Mutations in a minibinder against a glycine cleavage system H protein

The target is the glycine cleavage system H protein from a Chlamydiota bacterium.

Target sequence: MKYTESHEWVSIDGDHAIVGISNYAQKELGEIVYIELPRIGHQIRANEEAVVIESSKAAADIYSPMSGEITEVNKLLAKSPEKVNQSAEKEGWLFKLKITHPPEYEKLMDEAAYLSFIGDVETT

Starting binder sequence: SAIRYILEVEKEPSGVVHIYLKLSRPATRAERKAIGEVFLQRLHELGVTDVDLMREVFAEFYDLLDQQ

Computed backbone of the complex, before any changes:
Amino acid sequence: MKYTESHEWVSIDGDHAIVGISNYAQKELGEIVYIELPRIGHQIRANEEAVVIESSKAAADIYSPMSGEITEVNKLLAKSPEKVNQSAEKEGWLFKLKITHPPEYEKLMDEAAYLSFIGDVETT
Amino acid sequence: SAIRYILEVEKEPSGVVHIYLKLSRPATRAERKAIGEVFLQRLHELGVTDVDLMREVFAEFYDLLDQQ
């Protein structure tokens, strides 16, 4: 699993990637009240806006970590957006894509680098 | 050109929230997010703080956006 500076995570599953937000990000957002998921079949580029999350405090854009075709969305989030608060890095996954540019994964932070990164953000 | 819209949000003494939304055209994702930020600000101004109510009214708000 790797992370972006905008607090998305990505996990590789064969030729597909699974995308969500970090546990840090869901804590910063607060209580999630709605999630606008991407359209299946949409061709998305790395760093393109994929999801909008509405919380009780703010709206946030969620960017795709990798380029690909959207193949699946987490349908449970339509009725239960709080699943992202409860299990951001596991059951609260947002969407899956068929990977079109595998080298993009290697540029992302591993967990150790991400934990160091959010440690620096919290001290500024 | 810039999207034009009418958004009216009212709260009854009972706590029921009414939403009226009309757009000049279907909104892009960025425009939907921006209108959603105005909607959230209106809910805060009306004293809507209950998360379960927020979930209900955001679902209704997004349904209205989709119907445009």

Every structure and binding outcome described here comes from prediction, and none has been measured.

The first variant is Lys33→Arg/Leu40→Phe, in the binder's first helix. Lys33 forms a salt bridge with target Asp61 and lies against target Val52, Ala59 and Ala60, while Leu40 rests on target Ser56, Lys57 and Ala58. With these mutations introduced, predicted affinity falls sharply. No reliable bound arrangement emerges. Both replacements are bulkier and may crowd the surface, but either could be responsible.

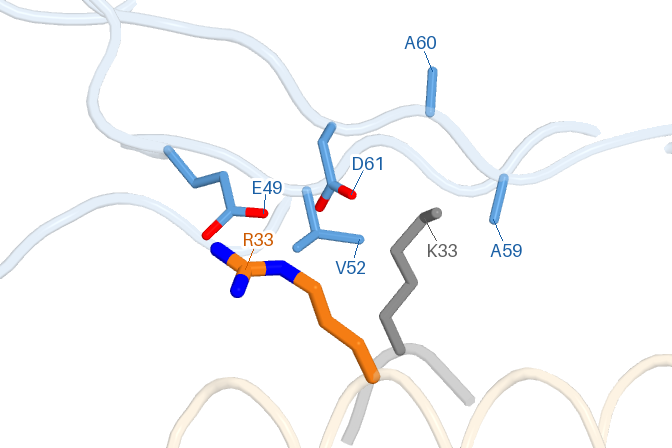
Binder Lys33→Arg near target Glu49, Val52, Ala59, Ala60 and Asp61, with the old side chain gray, the new one orange and target residues blue. In every panel, a dashed line is a polar contact in that particular model; the description keeps to bonds found in a majority of the models.

Ala2→Pro alters a binder loop residue that has no lasting contact with the target. In this variant, predicted recognition improves over the starting design, and it becomes the parent for further mutations. Pro2 also stays clear of the target, although binder Arg29 gains a salt bridge to target Glu36. Proline may restrain the nearby backbone, but the contacts offer no direct explanation.

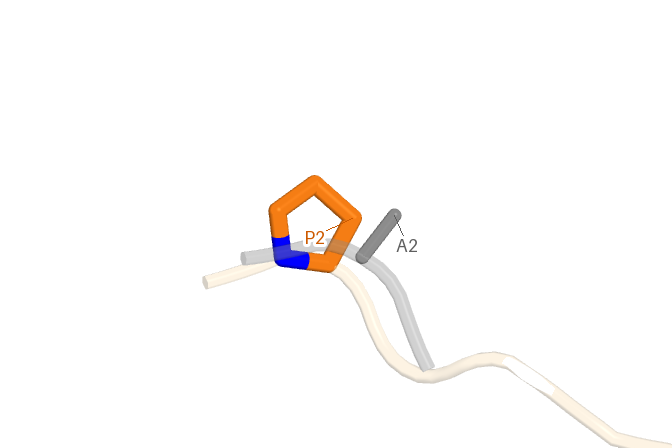
Binder Ala2→Pro, with no target residue near enough to show.

Ala59→Ser/Tyr62→Leu changes the binder's second helix. Ala59 only grazes target Tyr34, whereas Tyr62 lies against target Tyr34, Glu36 and Glu54 and hydrogen-bonds to the last. The binder's modelled hold on the target is much weaker, and its placement becomes uncertain. Losing the broad aromatic face is a plausible cause, though the serine may contribute.

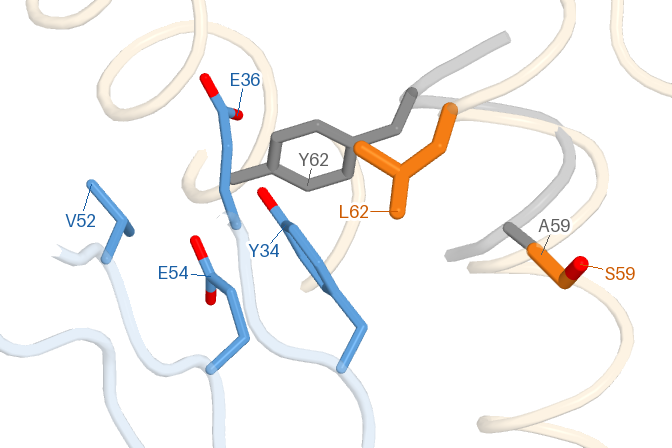
Binder Ala59→Ser/Tyr62→Leu with target Tyr34, Glu36, Val52 and Glu54.

Phe58→Asn replaces a ring on the binder's second helix that sits against the target strand residues Val33, Tyr34 and Glu54. Seemingly, the variant's predicted affinity is far lower than the parent's. The complex cannot be modelled with confidence. A small polar amide is probably a poor cover for the nonpolar surface of the valine and tyrosine.

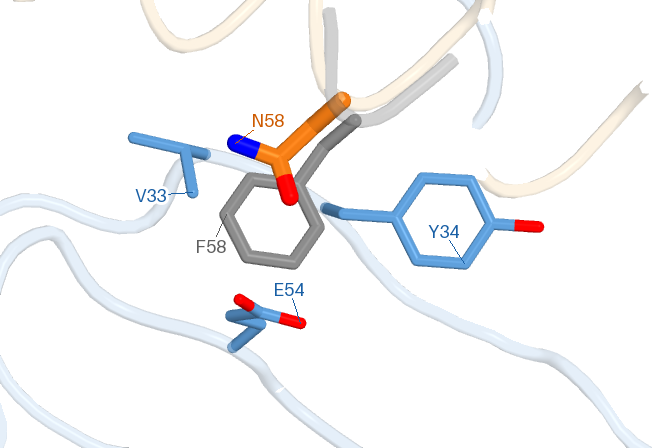
Binder Phe58→Asn with target Val33, Tyr34 and Glu54.

Leu40→Arg changes the binder side chain resting on the target's Ser56–Ala58 turn. With it introduced, predicted affinity rises, and this variant becomes the parent. Arg40 lies along target Lys57, Ala58 and Ala59 and forms a salt bridge with target Glu54. Its long stem probably substitutes for leucine's packing while its tip adds a complementary charge.

Other contacts shift as well. Binder Arg29 trades its bridge to target Glu36 for packing on target Glu49, and binder Ala59 settles against target Tyr34. Binder Lys33 leaves target Val52, and binder Glu37 leaves target Ala59.

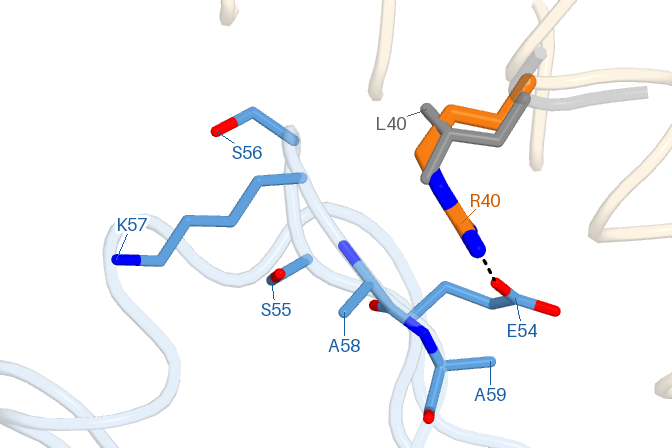
Binder Leu40→Arg beside the target segment from Glu54 to Ala59.

Lys11→Arg falls in the binder's first strand, where the lysine makes no persistent target contact. Predicted recognition is about equal to the parent's, and the mutation is not kept. Arg11 is likewise out of contact, so exchanging one positive side chain for another here probably matters little.

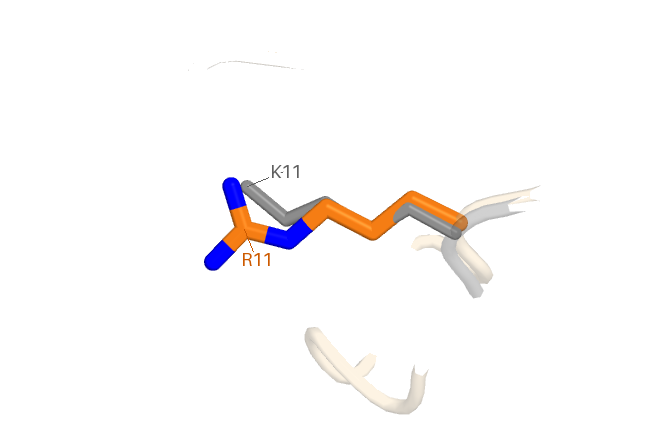
Binder Lys11→Arg, with no target residue in range.

Pro13→Arg replaces a binder loop residue that also lies off the interface. The modelled hold on the target is essentially unchanged, and the parent stays. The arginine finds no steady partner, which suggests that added positive charge does little unless it reaches a target group.

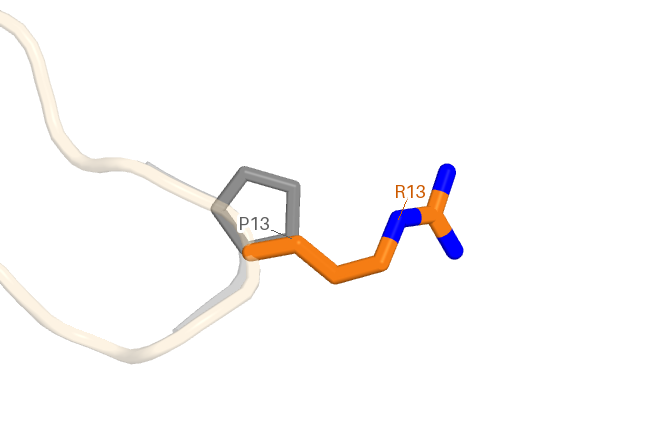
Binder Pro13→Arg, with no target residue close by.

Arg40→His replaces the binder side chain that pairs with target Glu54 and runs along target Lys57 to Ala59. The variant's predicted affinity appears far lower than the parent's. His40 hydrogen-bonds to the backbone of target Ser55 and touches target Ala58, but the salt bridge and the other packing are gone, and binder Lys33 loses target Ala60. Shorter and mostly uncharged, histidine seems to supply neither arginine's ion pair nor the aliphatic surface that leucine and arginine share.

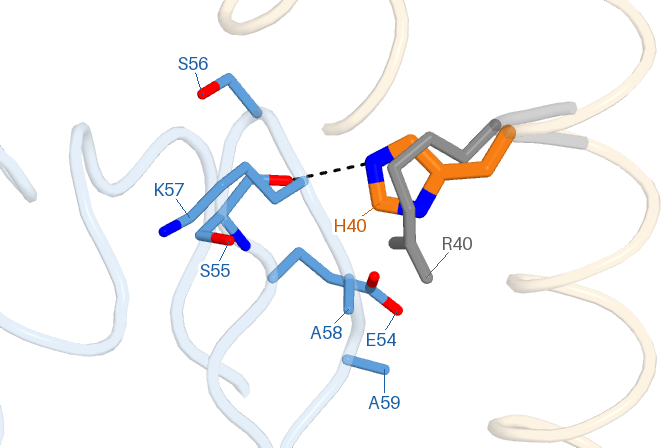
Binder Arg40→His beside the target segment from Glu54 to Ala59.

Phe58→His substitutes another ring for the binder's contact with target Val33, Tyr34 and Glu54. With this mutation, predicted affinity drops steeply. His58 keeps only Val33. Binder Lys33 and Arg40 lose some packing, and binder His44 loses its hydrogen bond to the backbone of target Ser56. The smaller, more polar ring probably fills the site poorly and unsettles the neighboring helix.

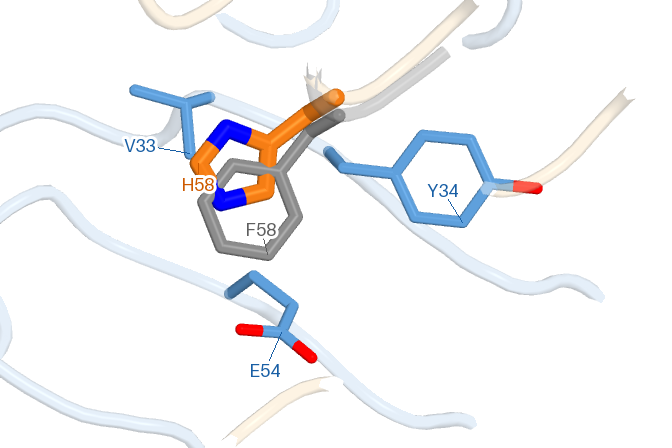
Binder Phe58→His with target Val33, Tyr34 and Glu54.

Phe58→Tyr adds a hydroxyl to the same binder ring over target Val33, Tyr34 and Glu54. Predicted recognition is poorer than in the parent, though the loss is smaller than with histidine. Tyr58 keeps these partners, but binder Arg29, Arg40 and Ala59 lose their packing on target Glu49, Ala59 and Tyr34, respectively. Accommodating the hydroxyl may shift the binder on the target.

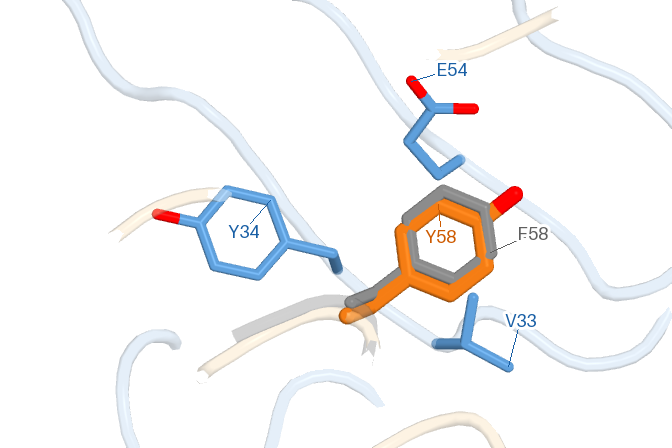
Binder Phe58→Tyr with target Val33, Tyr34 and Glu54.

Phe58→Asn is tried again, now in a parent containing Arg40, replacing the ring that meets target Val33, Tyr34 and Glu54. The modelled hold is far weaker, once more without a dependable bound structure. The Arg40 salt bridge apparently cannot make up for the missing nonpolar contact.

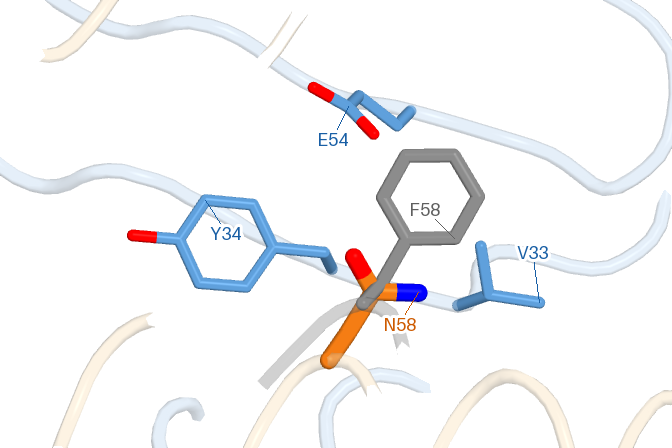
Binder Phe58→Asn in the Arg40 parent, with target Val33, Tyr34 and Glu54.

Arg29→Glu reverses a charge on the binder's first helix. The arginine hydrogen-bonds to the backbone of target Glu49 and lies against that residue and target Val52. Seemingly, predicted affinity is lower than the parent's. Glu29 makes no lasting contact. Binder Lys33 gains a salt bridge to target Glu49 but leaves target Ala59 and Ala60, and binder Arg40 leaves target Lys57. Glutamate probably lacks the reach, and it cannot donate a hydrogen bond to a backbone carbonyl.

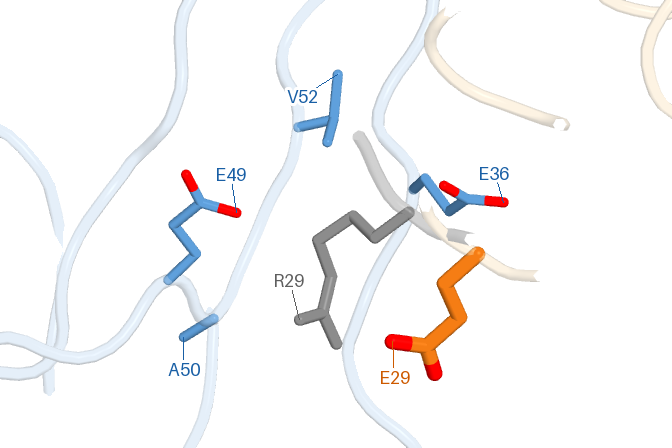
Binder Arg29→Glu with target Glu36, Glu49, Ala50 and Val52.

Ala59→Arg/Tyr62→Phe changes binder residues that both lie against target Tyr34. Tyr62 also contacts target Glu36 and Glu54, with a hydrogen bond to the latter. With the pair introduced, predicted affinity rises, and this variant becomes the parent. Phe62 retains the ring's packing without the hydrogen bond, while Arg59 only brushes target Tyr34, Ala78 and Lys79. Binder Arg29 stops packing on target Glu49, and binder Lys33 on target Ala60. The hydroxyl thus seems dispensable, but the contacts do not explain the gain, and neither mutation can be credited alone.

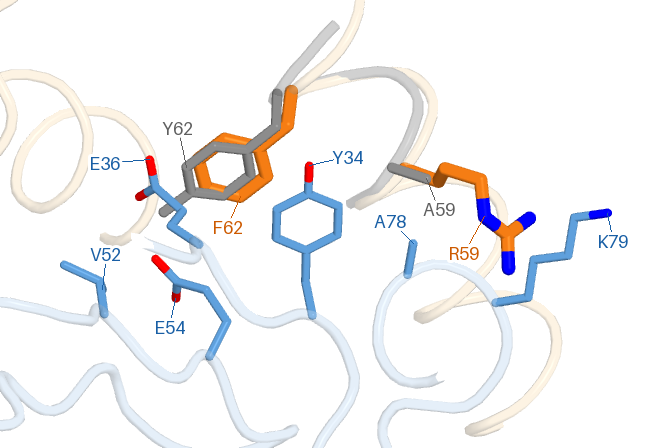
Binder Ala59→Arg/Tyr62→Phe with target Tyr34, Glu36, Val52, Glu54, Ala78 and Lys79.

Arg32→Gln alters the residue on the binder's first helix that forms a salt bridge with target Glu36. Predicted recognition is much poorer than in the parent. Gln32 scarcely reaches the glutamate, and no other contact changes. The loss therefore probably reflects the ion pair, which a shorter, neutral amide cannot reproduce.

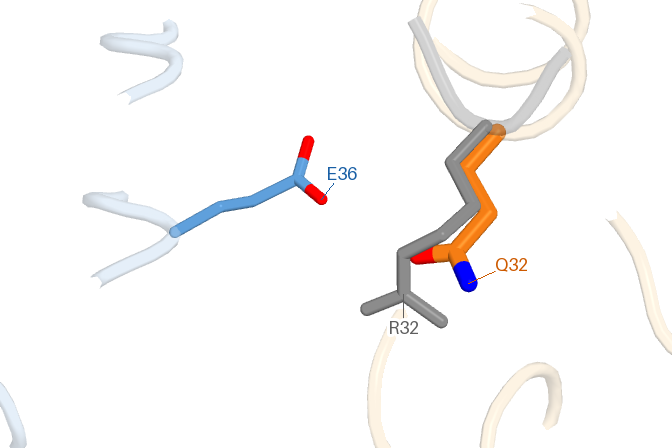
Binder Arg32→Gln with target Glu36.

Lys33→Ala/Arg40→Val shortens two binder side chains. Lys33 pairs with target Asp61 and touches target Ala59. Arg40 pairs with target Glu54, packs against target Lys57 and Ala58, and in this parent hydrogen-bonds to the backbone of target Ser55 and Ala58. The modelled hold is much weaker, and no convincing complex forms. Removing these salt bridges together is the likely cause, although their separate contributions are unknown.

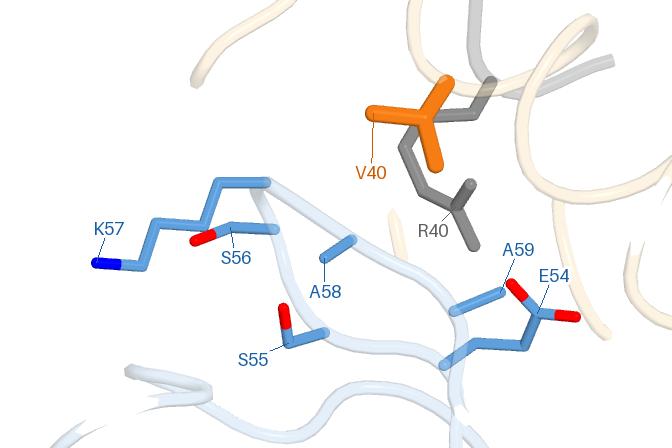
Binder Arg40→Val beside the target segment from Glu54 to Ala59.

Arg29→Asn replaces a binder residue that now lies against target Ala50 and Val52 and still bonds to the backbone of target Glu49. Predicted affinity appears lower than the parent's. Asn29 has no steady contact, and binder Arg40 loses its bond to the backbone of target Ala58. Since a neutral and an acidic replacement both disengage, the loss of arginine's long, hydrogen-bonding side chain explains the results better than repulsion alone.

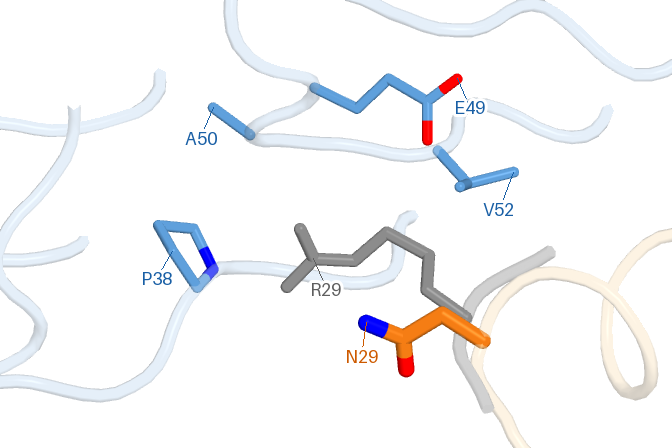
Binder Arg29→Asn with target Pro38, Glu49, Ala50 and Val52.

Arg32→Lys/Arg55→Glu changes a residue in each binder helix. Arg32 pairs with target Glu36. Arg55 pairs with target Glu82, bonds to the backbone of target Ile32 and rests on target Val33 and Pro81. With these mutations, predicted affinity falls sharply. Lys32 makes only glancing contact with Glu36. Glu55 still meets Val33 and Pro81, but loses the backbone bond and puts a like charge beside Glu82. Binder Arg40 also loses its backbone bonds, and binder Phe62 leaves target Glu36. Weaker pairing at position 32 and repulsion at 55 may both contribute.

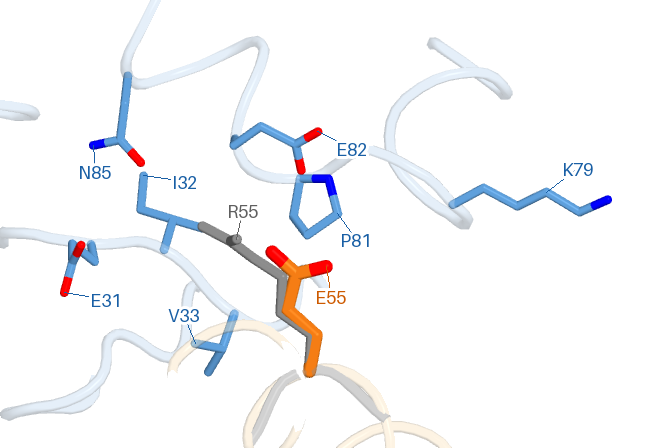
Binder Arg55→Glu with nearby target residues including Ile32, Val33, Pro81 and Glu82.

Arg55→Lys/Phe62→Trp replaces the binder arginine that joins target Ile32 and Glu82, along with the ring lying on target Tyr34, Glu36 and Glu54. Predicted recognition is far poorer than in the parent. Lys55 keeps the salt bridge but not the bond to the Ile32 backbone, and Trp62 extends the ring's contacts to target Val52. Binder Lys33 regains target Ala60, but binder Arg40 loses its backbone bonds and binder Asp66 comes close to the like-charged target Glu36. The larger ring may displace the helices, or lysine may be an incomplete substitute for arginine; the variant does not separate these possibilities.

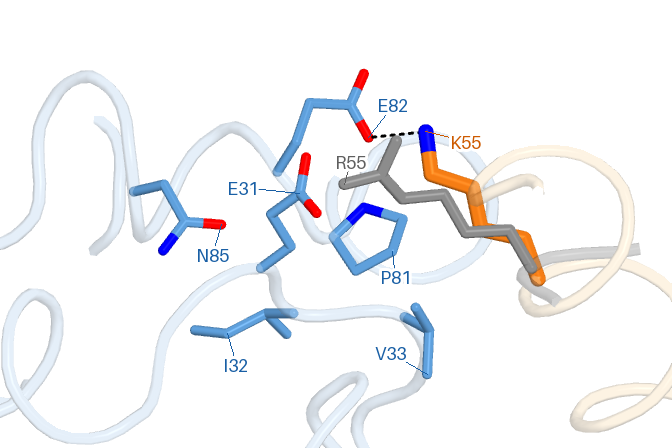
Binder Arg55→Lys with nearby target residues including Ile32, Val33, Pro81 and Glu82.

The best design overall is Ala2→Pro/Leu40→Arg/Ala59→Arg/Tyr62→Phe. It is predicted to bind far better than the starting design, with a confidently modelled interface.

Final binder sequence: SPIRYILEVEKEPSGVVHIYLKLSRPATRAERKAIGEVFRQRLHELGVTDVDLMREVFREFFDLLDQQ

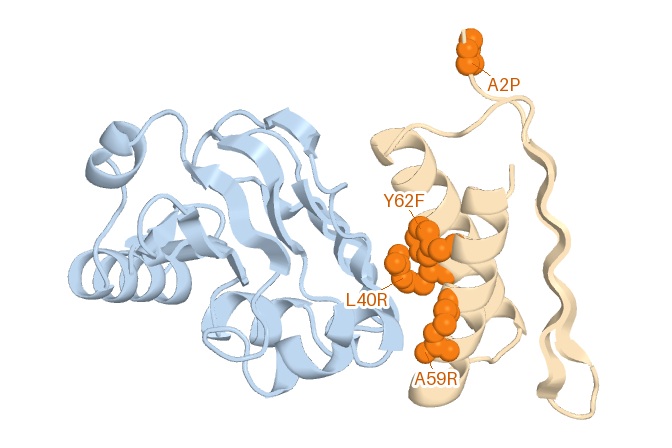
The final complex, with the target pale blue, the binder pale orange and side chains that differ from the start as orange spheres.

For this target, the predictions favor a nonpolar aromatic contact flanked by long, positive side chains. Binder position 58, over target Val33 and Tyr34, prefers phenylalanine to tyrosine and strongly to histidine or asparagine. Position 62 accommodates phenylalanine or tyrosine, while leucine and tryptophan appear only in unfavorable double mutants.

Arginine is favored at binder position 40, for target Glu54 and the adjoining backbone; at 32, for target Glu36; and at 29, for the backbone of target Glu49. Binder Lys33 and Arg55, paired with target Asp61 and Glu82, are best retained, though they are changed only alongside other mutations. Binder His44, Val51 and Met54 complete the interface and remain untested. Pro2 and Arg59 belong to the best design without a clear role in its contacts.

The predictions argue against shortening the interface arginines, placing acidic side chains near the target's carboxylates, or making position 58 more polar. Arginine placed away from the interface, at binder position 11 or 13, brings no predicted gain.